Student: The target is a bacterial PemK/MazF family toxin from a type II toxin-antitoxin system: MGVRPAFPATAGKKEMKRGNVVWVNLTDTFPPEMGKMRPGIIISNTDHNGILETVVIIPLSSRAPEIWPLRVRIAVGTKKPSFAIIPGLRQVSKARLHEVIGIASEETTESLFAAATAYLSD

The starting binder is a nanobody: EVQLVESGGGLVQPGGSLTLSCAASGFTFSIPRMAWYRQAPGKKRELVAGINFVGNDNYMDSVKGRFTISRDNAKNSVYLQMNSLRAEDTAVYYCAAIAYDNDGPDKGEDYWGQGTLVTVSS

In silico complex, binder last:
Amino acid sequence: MGVRPAFPATAGKKEMKRGNVVWVNLTDTFPPEMGKMRPGIIISNTDHNGILETVVIIPLSSRAPEIWPLRVRIAVGTKKPSFAIIPGLRQVSKARLHEVIGIASEETTESLFAAATAYLSD
Amino acid sequence: EVQLVESGGGLVQPGGSLTLSCAASGFTFSIPRMAWYRQAPGKKRELVAGINFVGNDNYMDSVKGRFTISRDNAKNSVYLQMNSLRAEDTAVYYCAAIAYDNDGPDKGEDYWGQGTLVTVSS
């Protein structure tokens, strides 16, 4: 029925908030790293995101089912269920961040932090 | 059921103002981008203005400085404030909600309202 709006270039400062779900450009990664333009949730501290050149994200995928702590269900910005892929936690340049497509609740964001902590601990 | 309902259209004199509203209901996910399109008789539908989830907006050149898009995420509503209206702004205005899936920003589903008529005439 109409032309989709153009995909925005680089996200501004307000797109860098912890809990924001954004399009992340991962097209230049090496398989089996998660690649493509895909949604990712910013998990790093908002104040530090404002002053650093990078943020930390957890990429999202449609791959199911939820398996704590490896895949955590997120209901944001997409029609189909999305899952945060905890092992994909990584630093990215702010230049990789594009349009915000949703905002996770504080409860969801803390759940992802808990899952990441569990994954990174013995 | 997913529904987009526009309101606020009508007859207005050149130089006048109107506010269009669109209420979205039935969505089970955050709507990442909302937009206003318009279609005049005998012309193609064109993007007037778009706004993403965090309020980053964009406009077609002919309406910049005269129109303002805004959204209220709590109400799932989008608005178009139209000032300094001209005869060439006469059209049916459509509200759109743009959703994505995980596979890219060009993938997913667009949702449309039925339109509201704006007539700018002496």
């Amino acid at each position: 029925m109409g032309v989709r709006p153009a995909f925005p270039a680089t996200a501004g400062k307000k797109e860098m908030k912890r809990g924001n779900v954004v399009w992340v450009n991962l097209t230049d990664t090496f398989p089996p790293e998660m690649g493509k333009m895909r949604p990712g949730i910013i998990i790093s501290n908002t104040d530090h995101n404002g002053i650093l050149e990078t943020v930390v994200i957890i990429p999202l995928s449609s791959r199911a089912p939820e398996i704590w702590p490896l895949r955590v269900r997120i209901a944001v910005g997409t029609k189909k269920p999305s899952f945060a892929i905890i092992p994909g936690l990584r630093q990215v340049s702010k230049a990789r961040l594009h349009e915000v497509i949703g905002i996770a609740s504080e409860e969801t964001t803390e759940s992802l932090f808990a899952a990441a902590t569990a994954y990174l601990s013995d | 059921e997913v529904q987009l309902v526009e309101s606020g259209g009508g007859l207005v004199q050149p130089g006048g103002s109107l506010t269009l509203s669109c209420a979205a209901s039935g969505f089970t996910f955050s709507i990442p981008r909302m937009a206003w399109y318009r279609q005049a008789p005998g012309k193609k539908r064109e993007l007037v203005a778009g706004i993403n989830f965090v309020g980053n907006d964009n406009y077609m050149d002919s309406v910049k400085g005269r129109f303002t898009i805004s959204r209220d995420n709590a109400k799932n509503s989008v608005y178009l404030q139209m000032n300094s209206l001209r005869a060439e702004d006469t059209a049916v205005y459509y509200c759109a909600a743009i959703a994505y899936d995980n596979d890219g920003p060009d993938k997913g589903e667009d949702y449309w309202g039925q339109g509201t008529l704006v007539t700018v005439s002496s």

With each chain numbered sequentially, how does it sit?

Tutor: All structures and binding effects here are computed, not measured. The nanobody's CDR1 rests against the target's G77–K79 loop, CDR2 meets the E99–I103 stretch, and CDR3 reaches target W23 and M37. Framework residues touch the target's N-terminus.

Student: What does the candidate P105->A/D110->K do? In CDR3, P105 touches target F7, W23 and M37, and D110 pairs with target R4.

Tutor: It is predicted to be neutral, so the start remains our template, the best design so far. Neither new residue holds a steady contact, though gains elsewhere, including a salt bridge from binder D101 to target K79, may compensate.

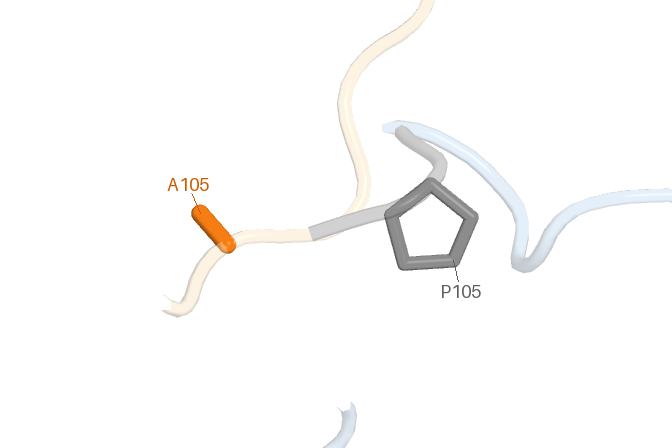
P105->A, with the old binder overlaid on the new pose: old side chains are gray, new ones orange and target residues blue, though none is near enough to draw here. The close-ups each come from a single predicted structure, whose polar contacts are dashed; the description keeps to bonds found in a majority of the models.

Student: And S30->T, where CDR1 grazes target G77 and I101?

Tutor: The modelled interface is about as good as before, and the template stays. Threonine also brushes target V76, probably too lightly to matter.

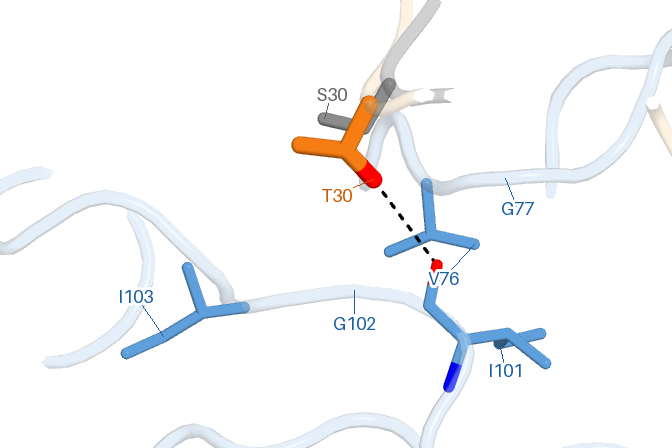
S30->T beside target V76, G77 and I101.

Student: What about P105->F alone, against target F7, W23 and M37?

Tutor: That is a predicted loss, with no reliable pose. Since alanine was tolerated alongside another substitution, the phenyl ring may simply be too bulky.

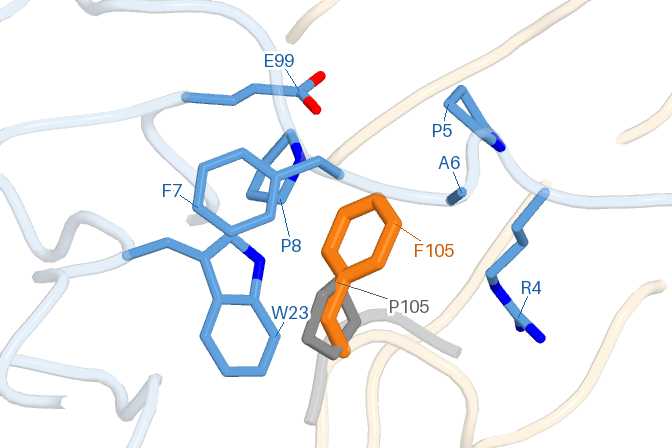
P105->F with target F7, W23 and E99.

Student: Binder R33 lies against target P5 and pairs with E99, while D110 pairs with R4. How does R33->L/D110->E fare?

Tutor: There is no clear predicted change, so neither is kept. Both salt bridges disappear, but L33 meets target F7 and E110 meets M1. Binder N52 and N58 also settle against F7, perhaps offsetting the losses.

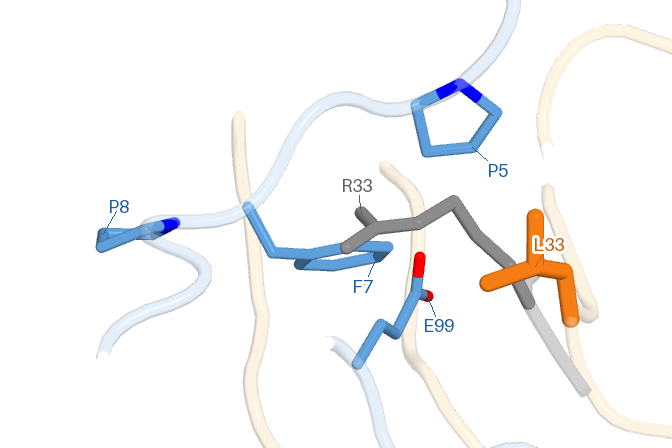
R33->L with target P5, F7 and E99.

Student: G104 in CDR3 skims target W23 and M37. What happens with G104->D?

Tutor: The modelled interface improves, and this becomes the template. Aspartate only grazes W23, but binder N102 gains contacts with target T78 and K80, including a hydrogen bond, while Y100 loses its backbone bond to target K79. Replacing flexible glycine may favor a better loop shape.

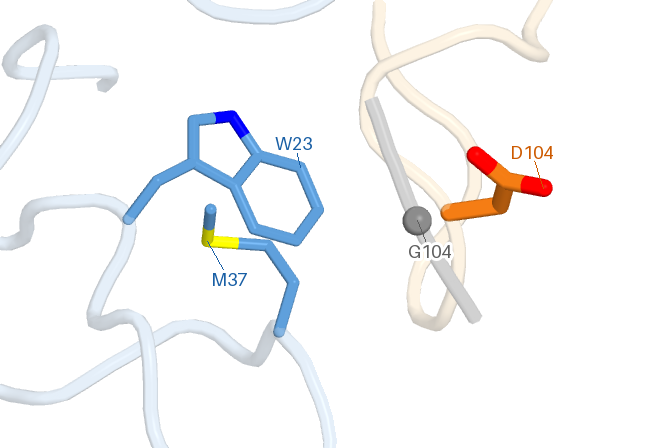
G104->D near target W23 and M37.

Student: And P32->V, where CDR1 rests on target G77 and I101?

Tutor: This candidate is expected to be a much weaker binder. It cannot be placed with confidence; proline's ring may be needed to shape CDR1.

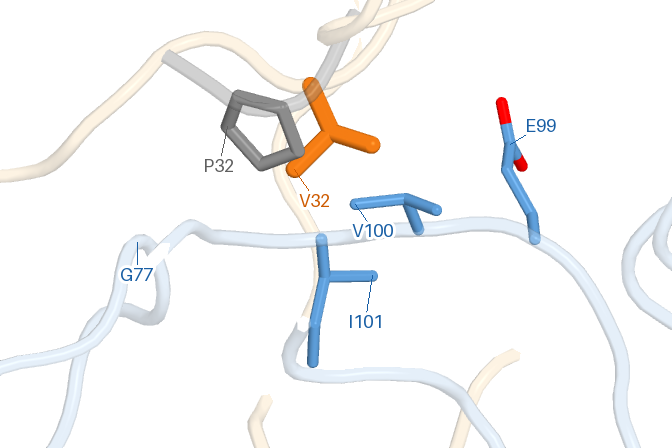
P32->V with target G77 and I101.

Student: D57 in CDR2 has no lasting target contact. Does D57->T matter?

Tutor: It is predicted to be beneficial and joins D104 in the template. Threonine just brushes target F7. Binder R33 gains contact with F7 and a hydrogen bond to P5's backbone, and F29 reaches target V76, although contacts from N52 to target E99 and A99 to R4 go. The benefit may be an indirect reseating of the binder.

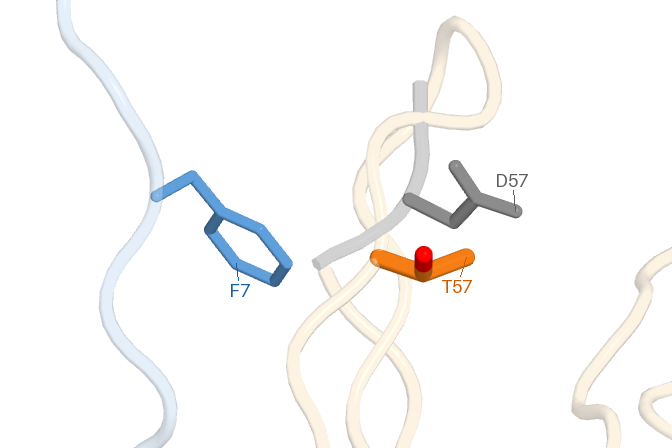
D57->T near target F7.

Student: What of F29->Q? That CDR1 ring lies along target V76 through K79.

Tutor: The modelled interface deteriorates. Glutamine touches target A75 and T78, and probably covers this loop less well than a flat, nonpolar ring.

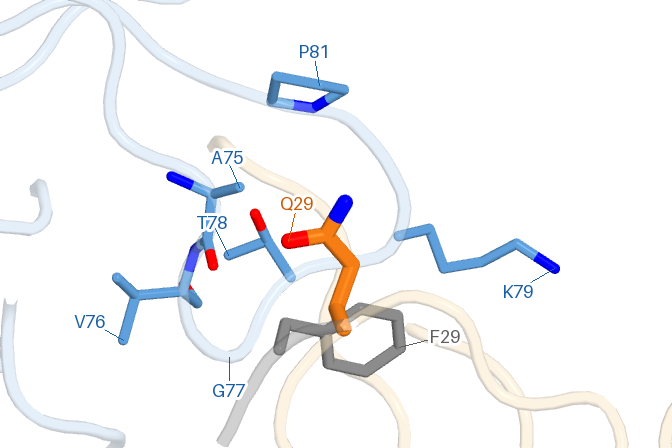
F29->Q along target A75 through K79.

Student: Next is R33->V/G50->V. Binder R33 engages target P5, F7 and E99, and G50 in CDR2 lightly touches P5 and F7.

Tutor: The pair brings a large predicted loss, without a dependable pose. Losing arginine's polar bonds or crowding the glycine site could be responsible. An earlier candidate tolerated leucine at 33, so arginine's removal cannot simply take the blame.

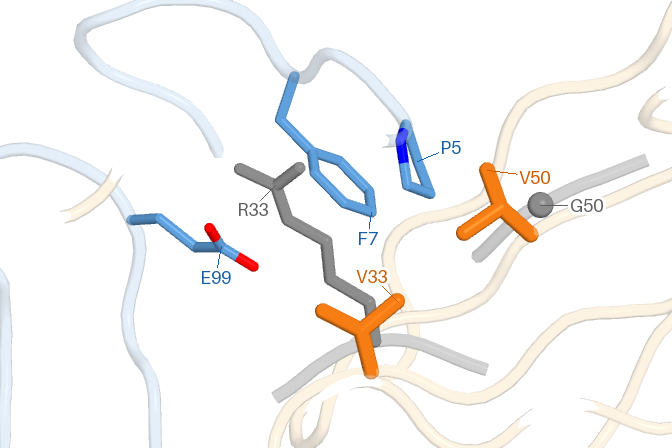
R33->V/G50->V with target P5, F7 and E99.

Student: And Y100->R/G108->R? Binder Y100 contacts target W23 and I101 and hydrogen-bonds to E99, G77 and K79, while G108's backbone bonds to target R4.

Tutor: This is computed to be strongly unfavorable, and no pose is trustworthy. Arginine may suit the tyrosine's partly nonpolar site poorly, or repel R4 from position 108; the effects cannot be separated.

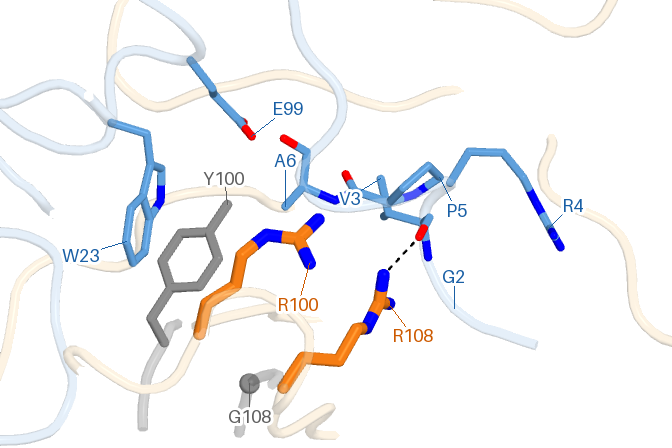
Y100->R/G108->R with target R4, W23 and E99.

Student: Binder D104 only grazes target W23. What does D104->Y give?

Tutor: The modelled interface deteriorates sharply. Tyrosine still scarcely reaches W23, while binder R33 and N58 lose hydrogen bonds to the backbone of target P5 and A6, and N52 leaves F7. The large ring may shift the binder without adding useful packing.

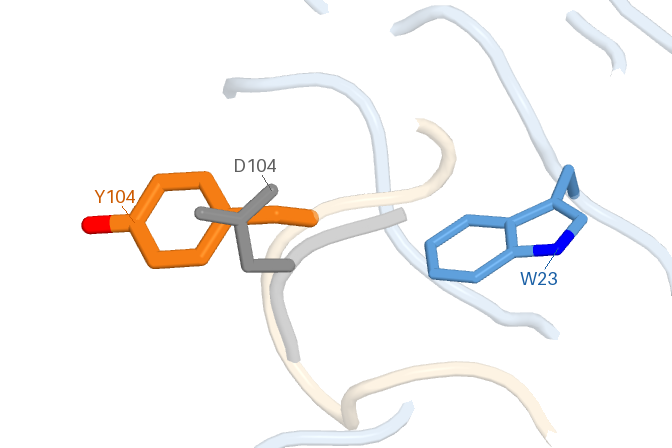
D104->Y near target W23.

Student: How about P32->V/D103->T? Binder P32 sits on target G77 and I101, and D103 hydrogen-bonds to target S62.

Tutor: It is predicted to be highly deleterious, with no reliable placement. P32->V alone did similar damage, so this says little about D103->T.

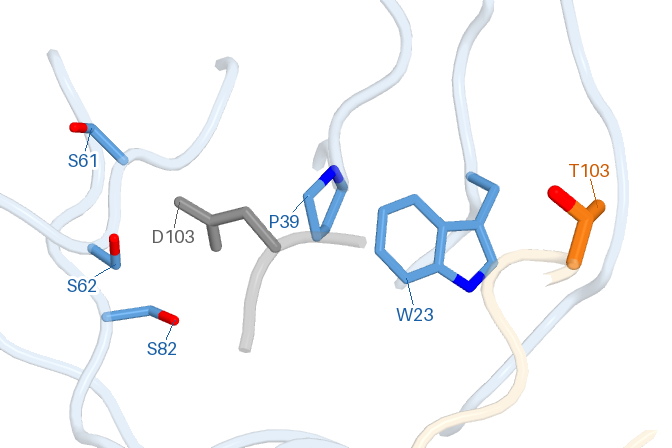
D103->T, overlaid on the earlier design's pose, with target S61, S62 and S82.

Student: What if Y100->H alone replaces the tyrosine lying against target W23, E99 and I101?

Tutor: A weaker binder is expected. Histidine keeps W23, I101 and the backbone bond to target G77, but loses E99 and the backbone bond to K79. Despite new hydrogen bonds elsewhere, the shorter side chain probably cannot span the site as tyrosine does.

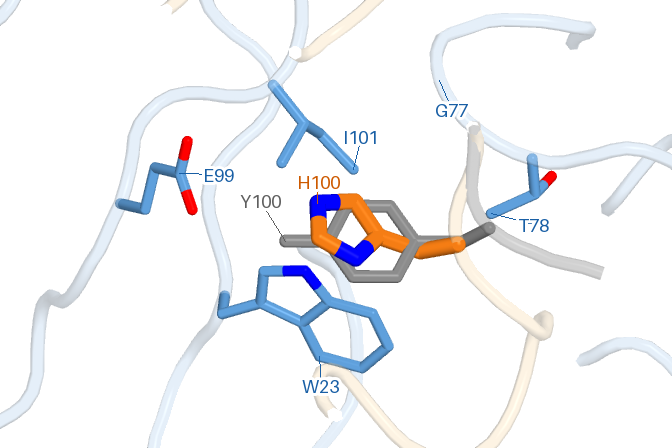
Y100->H with target W23, E99 and I101.

Student: Its neighbor, binder A99, hardly touches target G77. What follows from A99->P?

Tutor: A large predicted loss follows. Proline meets target K79, but binder F29 leaves V76, and R33 loses its bonds to target P5 and E99, ending up near the likewise positive R4. Proline's constrained backbone may displace the binder.

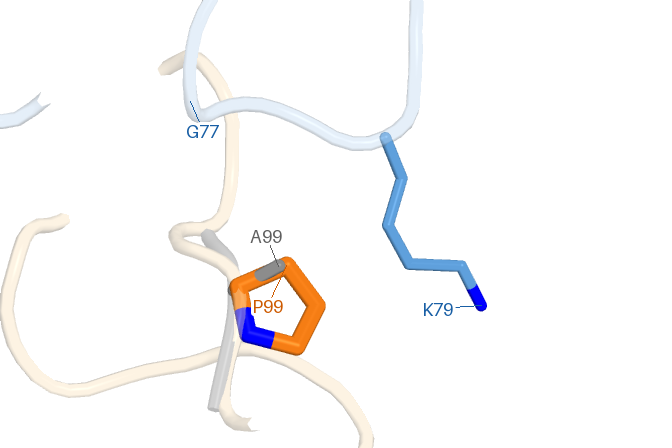
A99->P with target G77 and K79.

Student: And G108->P/Y111->F in CDR3? G108's backbone bonds to target R4, and Y111 skims target K79.

Tutor: The pair is computed to be favorable and enters the template. Proline lies against R4 in place of the hydrogen bond, and F111 has no steady contact. Proline may stiffen the loop, but neither substitution is assessed alone.

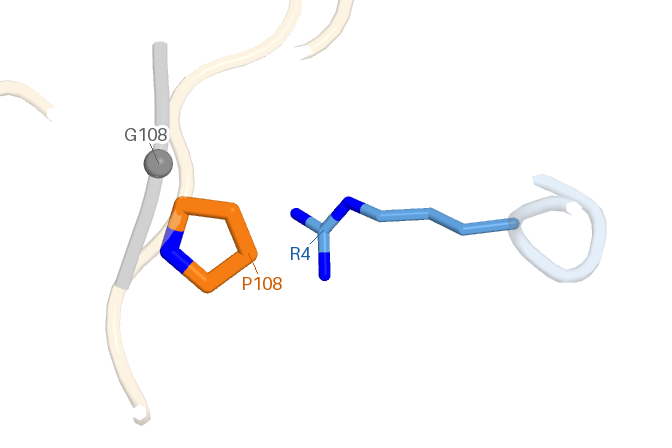
G108->P beside target R4.

Student: Which design comes out best overall?

Tutor: The one carrying D57->T/G104->D/G108->P/Y111->F, which has a confidently modelled interface and is expected to be a much stronger binder than the start: EVQLVESGGGLVQPGGSLTLSCAASGFTFSIPRMAWYRQAPGKKRELVAGINFVGNTNYMDSVKGRFTISRDNAKNSVYLQMNSLRAEDTAVYYCAAIAYDNDDPDKPEDFWGQGTLVTVSS

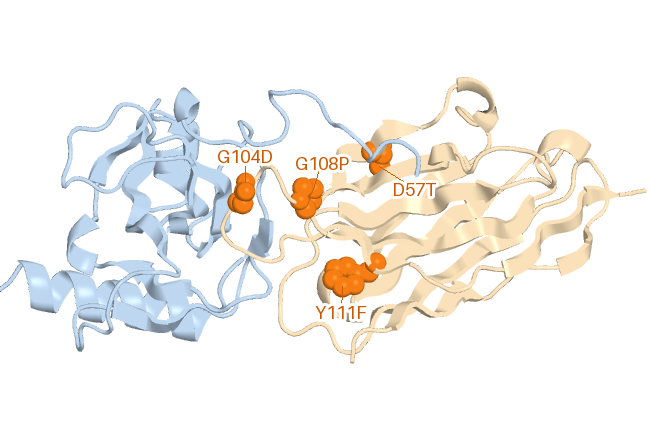
The final complex, with the target pale blue, the binder pale orange and side chains that differ from the start as orange spheres.

Student: So what does this target want from a binder?

Tutor: The predictions favor an aromatic ring at binder 29 against target T78 and K79, proline at 32 against I101, and tyrosine at 100, combining packing on W23 and I101 with a hydrogen bond to E99. Binder F53 covers target V100, G102 and I103.

Around these, binder R33, D103, E109 and D110 pair with target E99, K36, K79 and R4, respectively, although the bridges from 33 and 110 appear replaceable in some combinations. At the edges, the predictions favor threonine at 57, aspartate at 104, and proline at 108 together with phenylalanine at 111.

They argue against bulky aromatics at 104 or 105, valine at 32, proline at 99, glutamine at 29 and histidine at 100, and against paired valines at 33 and 50 or paired arginines at 100 and 108.